# Fitting a nanobody to the surface of a pyrophosphokinase

How do you cover exposed hydrophobic side chains while satisfying the backbone groups and charges around them? That is the problem at this site on 2-amino-4-hydroxy-6-hydroxymethyldihydropteridine pyrophosphokinase from Alphaproteobacteria, where strands, helices and loops meet. The binder is a 121-residue nanobody. All the interfaces here are computer models, and every effect on binding is a prediction drawn from them, with nothing measured.

Target sequence: MNRTSILIGIGANLSPDGYATPREGCEAAIASLADLGIDVVAVSPWYETAPVPVSDQPWFNNAVIAATTSMSAADALAALHRVEARFGRIRTVRNAARVLDLDLLDYGGLTYDDDNISIPHPRLHERAFVLLPMRDVAPGYSHPVSGLGIDDLIAALPGDQQIRKAD

Starting nanobody: EVQLVESGGGLVQPGGSLRLSCAASGFTFPNYPFSWVRQAPGKGLEWIGRIDYDGETAYNPSLKSLVTISRDNSKNTLYLQMNSLRAEDTATYYCATMRTSKKTFKLRMYWGQGTTVTVSS

The predicted pose of the binder on its target:
Amino acid sequence: MNRTSILIGIGANLSPDGYATPREGCEAAIASLADLGIDVVAVSPWYETAPVPVSDQPWFNNAVIAATTSMSAADALAALHRVEARFGRIRTVRNAARVLDLDLLDYGGLTYDDDNISIPHPRLHERAFVLLPMRDVAPGYSHPVSGLGIDDLIAALPGDQQIRKAD
Amino acid sequence: EVQLVESGGGLVQPGGSLRLSCAASGFTFPNYPFSWVRQAPGKGLEWIGRIDYDGETAYNPSLKSLVTISRDNSKNTLYLQMNSLRAEDTATYYCATMRTSKKTFKLRMYWGQGTTVTVSS
């Protein structure tokens, strides 16, 4: 059975229980992917991005992960949701915080658009916190619907997104 | 055709050092980022680190102090320097890159057959 190349977006602005920083939580989440059948091949540079919509929340740490899997798109998405649940909890007096997001950005260059799964995400082309790290790991990426390459997608971004490379 | 060939593996004693090479051909090497990954016997893939087209690197935090990735664009070659090797570093080591296939226009991962490192006394 052939393995499928996938791109995964990761983001967090809060630390999960047991981790000192949002980035350390993200790194642990990435390390857990192999146990769920997602083999990580590359992690982009990290970016710091302002919340959208603008708010007083802490800035996000975002990266894009290049990986391979033998799972279907639906099963891969389900695995990502399990990792989000595992790392998305903060023990607090309030239960409001969402800690860590994992998004399936590309599954073998295929398109999925049904009630349960939409790949690529309809607004992927609008988000600097996706496209910049995506270029870092997959500079040859082309959007499977528009056919636009990553540099063209970045050039078309709205100019009001606050983002910087962390290191 | 895109081709990646790892070399430099072998038997090494604990505490030793080893430099692996990855020779690349069939594409415009300087424009692409590359990764090193490894697979210990019976285990899944473990990401080691990445190097960008401009030479910027990032590493798996658990391996950061033990490894260094470099590239020589004039030779279309990647390097992985490993120091203070331990038995748990026994694995097959692969270099990899991701690019869109010109034939199918789909994003594809390219990697070689790997080079085996055995750390044993």

Numbering runs sequentially along each chain and follows no antibody scheme. Mutations are always in the binder, and each mutant is compared with the working design, the best one so far.

## CDR2, CDR3 and the target's strands

D52R/T100I underperforms the starting design in silico. It reverses a charge in CDR2 and removes a hydroxyl in CDR3. Neither nanobody can be placed reliably on the target, so contacts cannot explain the difference.

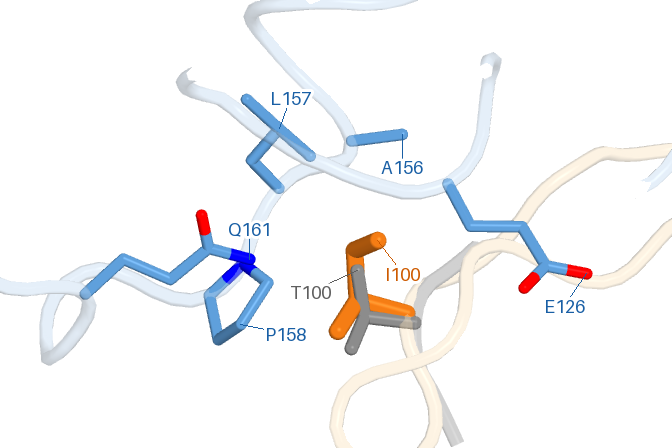
T100I near target E126, L157 and P158, with the old binder laid onto the new pose (old side chain gray, new one orange, target residues blue). Throughout, dashed lines are the polar contacts of just the one model drawn; a bond that most other predictions lack is treated as absent in the text.

M109I, in CDR3, is predicted to be advantageous and becomes the working design. The complex now has a credible arrangement, in which binder I109 makes a backbone hydrogen bond to target S5 and rests against target S5 and V41. Isoleucine is branched and less flexible than methionine, which may suit these strand residues.

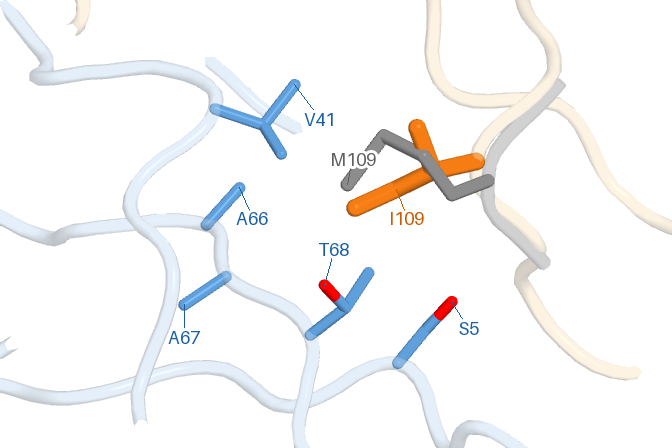
M109I beside target S5, V41 and A67.

K106Q/I109H is predicted to be severely damaging. In the working design, binder K106 lies against target G108 and G109, while binder I109 covers target V41. The mutant has no dependable binding mode. A polar ring may be a poor substitute for isoleucine, but either CDR3 mutation could be responsible.

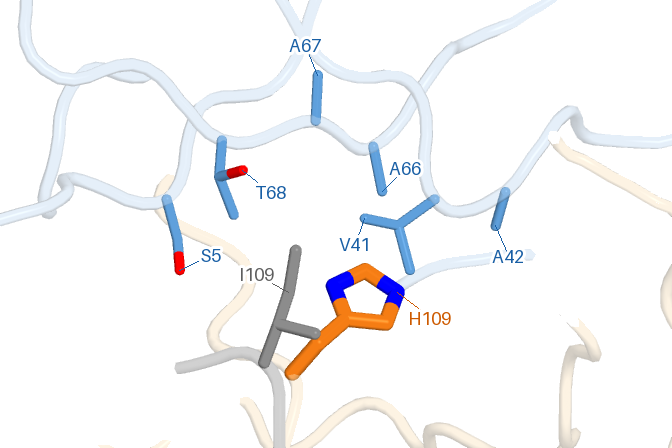
I109H laid onto the earlier pose, near target S5, V41 and A66.

M98W underperforms by a wide margin in silico. This CDR3 methionine nestles against target L7 and A66, and with tryptophan the nanobody's placement becomes uncertain. Both side chains are hydrophobic, so the likely trouble is the size and rigidity of the indole.

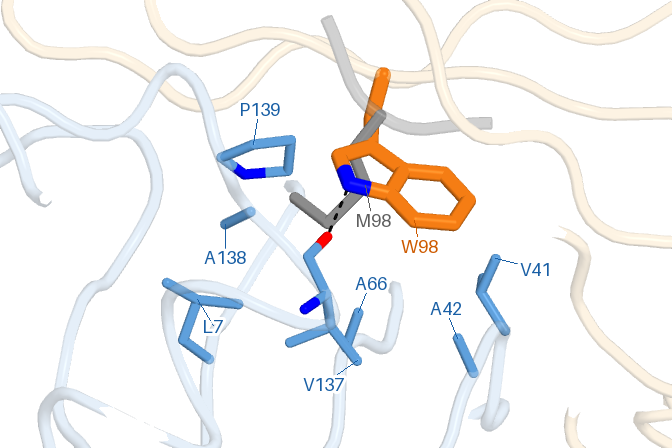
M98W among target L7, A66, V137 and A138.

For I109Y, the prediction is heavy damage. Isoleucine's contacts with target S5 and V41 give way to a poorly defined complex. Together with the methionine result, this suggests that the position prefers a compact aliphatic group to a longer or aromatic one.

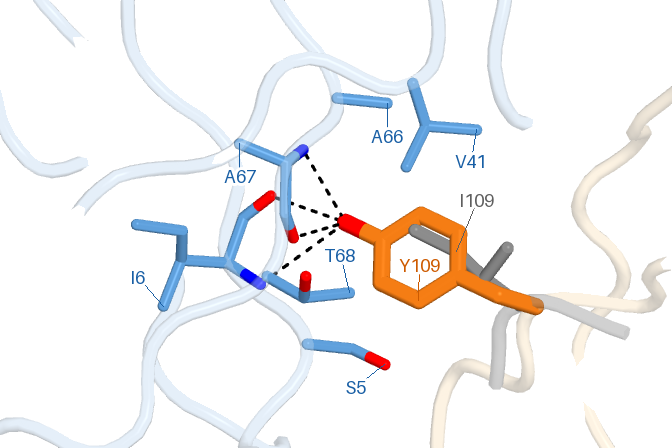
I109Y beside target S5, V41 and T68.

T100N/I109Q also strongly underperforms in silico. It replaces binder T100, which hydrogen-bonds to the backbone of target G140, and swaps the isoleucine over target V41 for an amide. No convincing orientation remains. That fits an aliphatic preference at binder position 109, although the two effects cannot be separated.

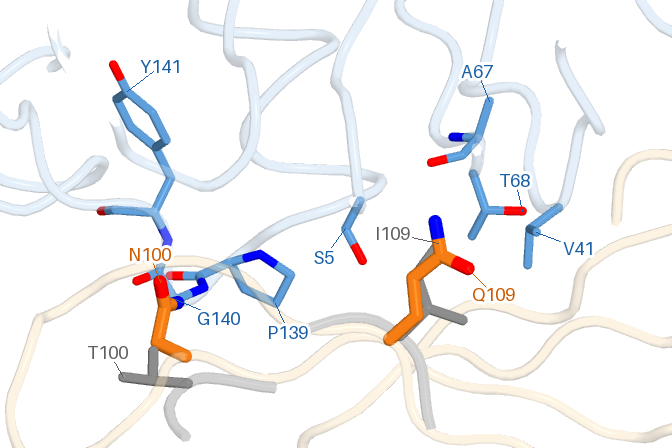
T100N/I109Q laid onto the earlier pose, with target S5, V41 and G140.

R108S outperforms the working design in silico and is carried forward. Arginine and serine at this CDR3 position both only graze target S5, so the contacts do not explain the gain. Shedding a long, charged side chain with little to do may help the loop.

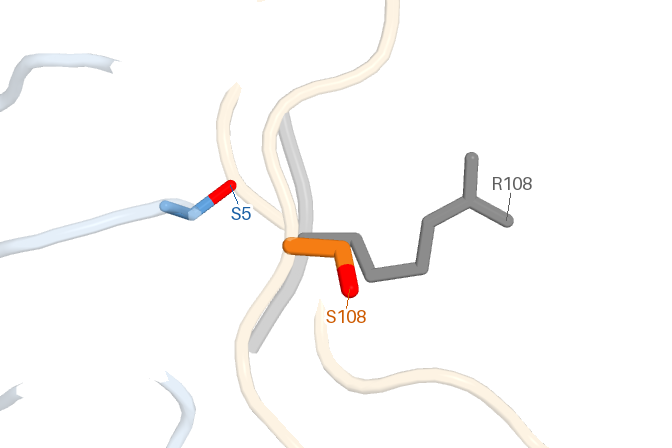
R108S next to target S5.

## CDR1, CDR2 and the target's helices and loops

P33L/A58D is predicted to be highly advantageous, and both mutations are kept. In CDR1, proline contacts target V137 and P139, whereas leucine lies against the helical D136 and V137. In CDR2, alanine has no consistent partner, whereas aspartate hydrogen-bonds to target W46, despite sitting near the negative charge of target E27.

Meanwhile, binder framework residue W47 loses its hydrogen bond to the backbone of target V41 and its packing against V41 and A42. The interface seems to shift as a whole, and neither mutation can take sole credit.

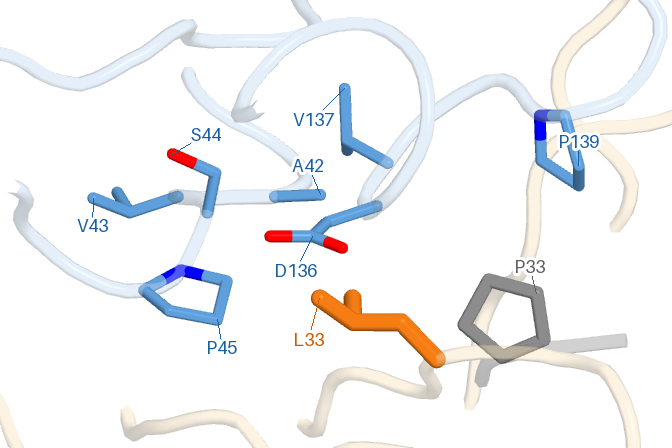
P33L beside target D136, V137 and P139.

R50K/D58L underperforms sharply in silico. Before these CDR2 changes, binder R50 leans on target S44 and P45, and binder D58 bonds to target W46. Afterwards the model finds no trustworthy fit. Leucine's side chain cannot accept a hydrogen bond and lysine lacks arginine's flat guanidinium group, so either loss could matter.

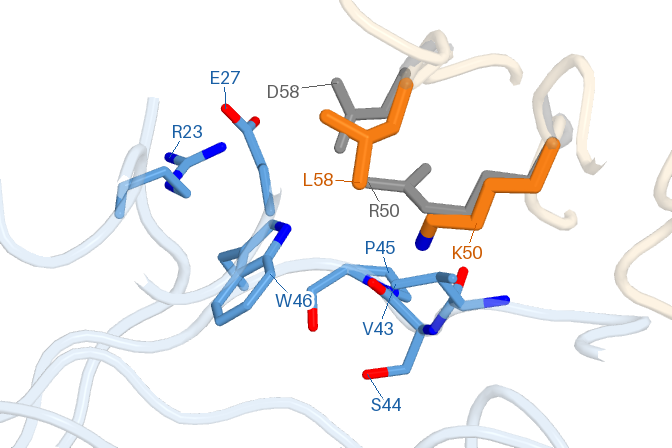
R50K/D58L laid onto the earlier pose, near target E27, S44, P45 and W46.

N31D is predicted to be tolerated, leaving performance about the same, and is not adopted. The CDR1 asparagine only brushes target P139, and aspartate makes no lasting contact. There is probably little to gain or lose at this edge.

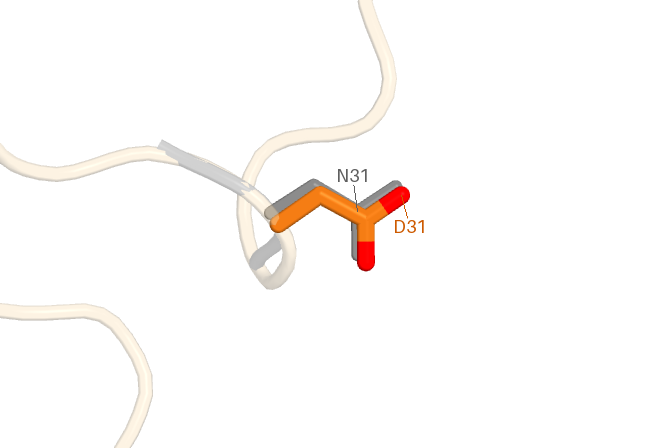
N31D, with no target residue close enough to draw.

## The hydrophobic patch and its polar border

With L107Y, the design underperforms greatly in silico. The CDR3 leucine spans target L7 and A138, while tyrosine keeps L7 but trades A138 for S5. The larger ring may be unable to sit between the target's strand and loop as leucine does.

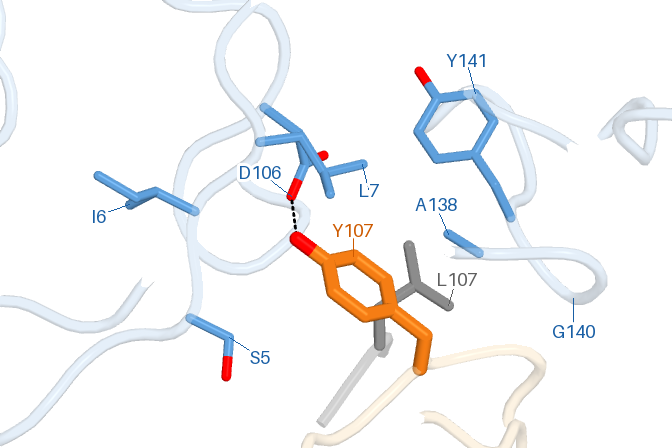
L107Y among target S5, L7, A138 and Y141.

D58N is predicted to be very damaging, although it removes the like-charge pairing with target E27. Asparagine hydrogen-bonds to E27, but the bond to target W46 disappears, as does the packing of binder R50 against target S44 and P45. Alanine, leucine and asparagine all lack the W46 bond here, which suggests that it is worth more than relief from the nearby charge.

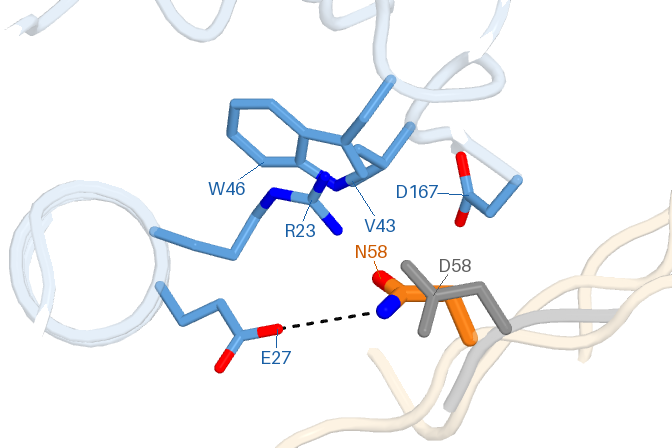
D58N near target R23, E27 and W46.

D52Y likewise underperforms severely in silico. This CDR2 aspartate touches target P45 and forms a salt bridge with target K165, and the tyrosine mutant cannot be positioned with confidence. Lost charge pairing and added bulk are both plausible causes. The earlier D52R mutant is consistent with this, though it carries a second mutation.

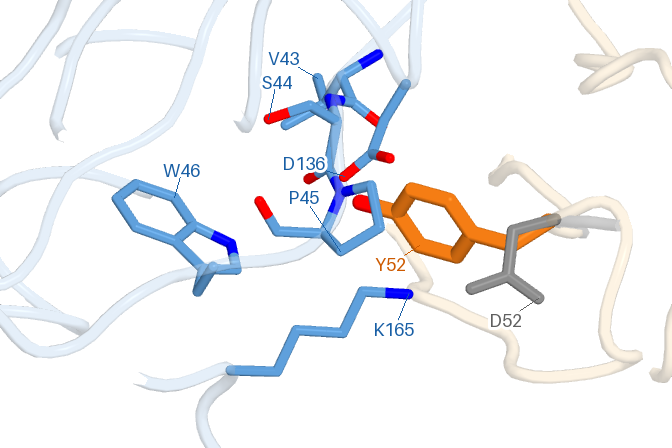
D52Y laid onto the earlier pose, beside target P45 and K165.

A96Y/L107K is predicted to do major damage. Binder A96 makes only glancing contact with target V41, and binder L107 covers target L7 and A138. With both CDR3 residues replaced, no clear binding mode emerges. Tyrosine may crowd the base of the loop, and lysine would bring a charge onto a nonpolar patch.

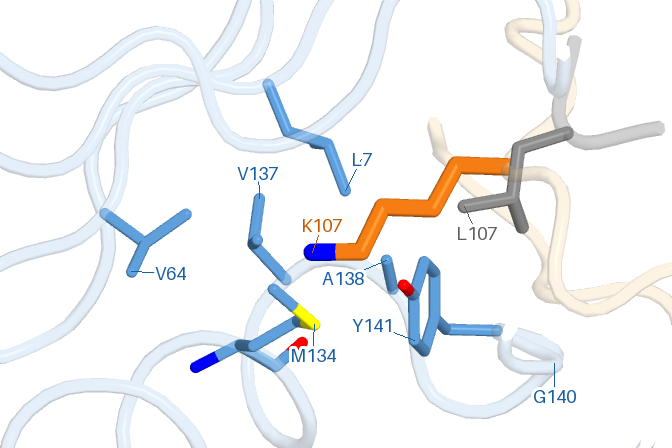
L107K laid onto the earlier pose, among target L7, A138 and Y141.

## The CDR tips and the CDR3 contact face

Y53K/F105R outperforms in silico and becomes the working design. Binder Y53 in CDR2 gives up a hydrogen bond to target D136, and its lysine replacement finds no steady partner. Neither phenylalanine nor arginine at CDR3 position 105 engages the target consistently.

Elsewhere, binder W47 regains its packing and backbone hydrogen bond at target V41, while binder R50 stops packing against target S44. The mutated residues' own contacts do not account for the improvement, which may be an indirect effect on how the nanobody sits.

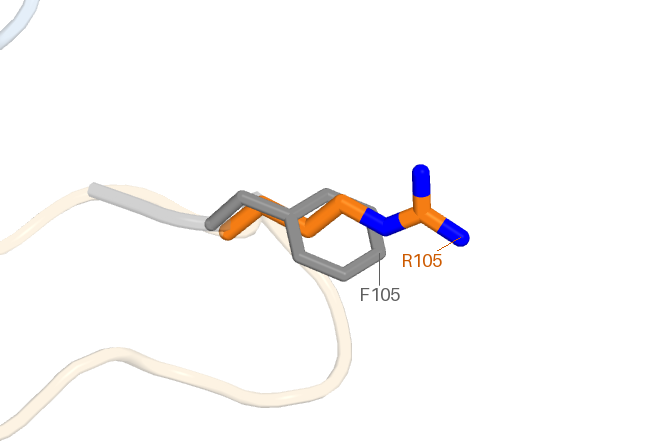
F105R, with no target residue near enough to show.

L107Q/I109Y is predicted to be deeply damaging. In the working design, binder L107 contacts target L7, A138 and Y141, and binder I109 contacts target S5, V41 and A67, with a backbone hydrogen bond to S5. The mutant's placement is unresolved. I109Y is already damaging alone in an earlier background, so glutamine's share is unknown.

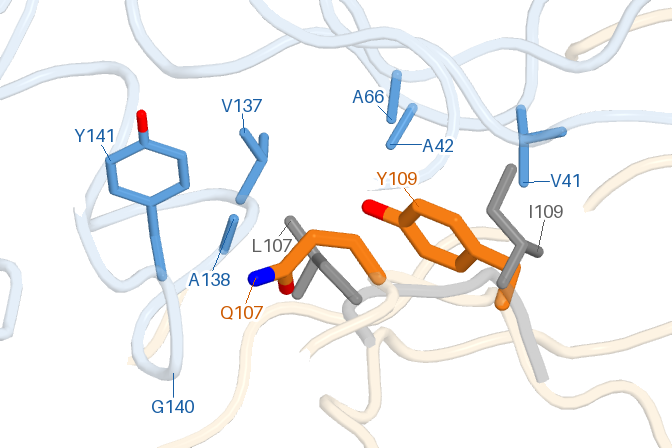
L107Q/I109Y with target V41, A66, A138 and Y141.

## The whole interface

The best design overall carries P33L/Y53K/A58D/F105R/R108S/M109I. It far outperforms the start in silico, and its interface is modelled with confidence.

Final nanobody: EVQLVESGGGLVQPGGSLRLSCAASGFTFPNYLFSWVRQAPGKGLEWIGRIDKDGETDYNPSLKSLVTISRDNSKNTLYLQMNSLRAEDTATYYCATMRTSKKTRKLSIYWGQGTTVTVSS

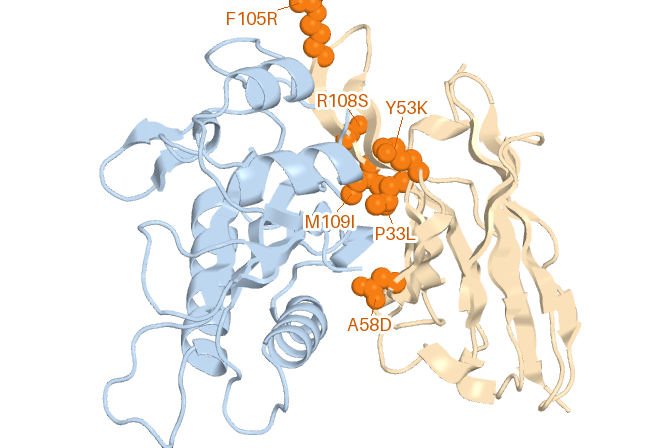
The final complex, with the target pale blue, the binder pale orange and the side chains that differ from the start as orange spheres.

The predictions favor medium-sized, nonaromatic hydrophobic residues in CDR3. Binder M98, L107 and I109 together cover target L7, V41, A66, A67 and A138, while binder T100 hydrogen-bonds to the backbone of target G140. The framework takes part too, with binder V37, W47 and W111 gathered around target V41, although no mutant tests them.

At the polar border, the predictions favor aspartate at binder position 52 to pair with target K165, which binder D54 also reaches, and aspartate at 58 to bond with target W46. Binder R50 adds hydrogen bonds to the backbone of target V43 and S44. Serine is preferred to arginine at binder position 108, while binder L33, K53 and R105 are supported only as parts of double mutants.

The changes to avoid, on this computed evidence, are aromatic rings at binder positions 98, 107 and 109, and removal of the carboxylate at 52 or 58. Polar side chains at 107 and 109 also look unfavorable, though they appear only alongside other mutations.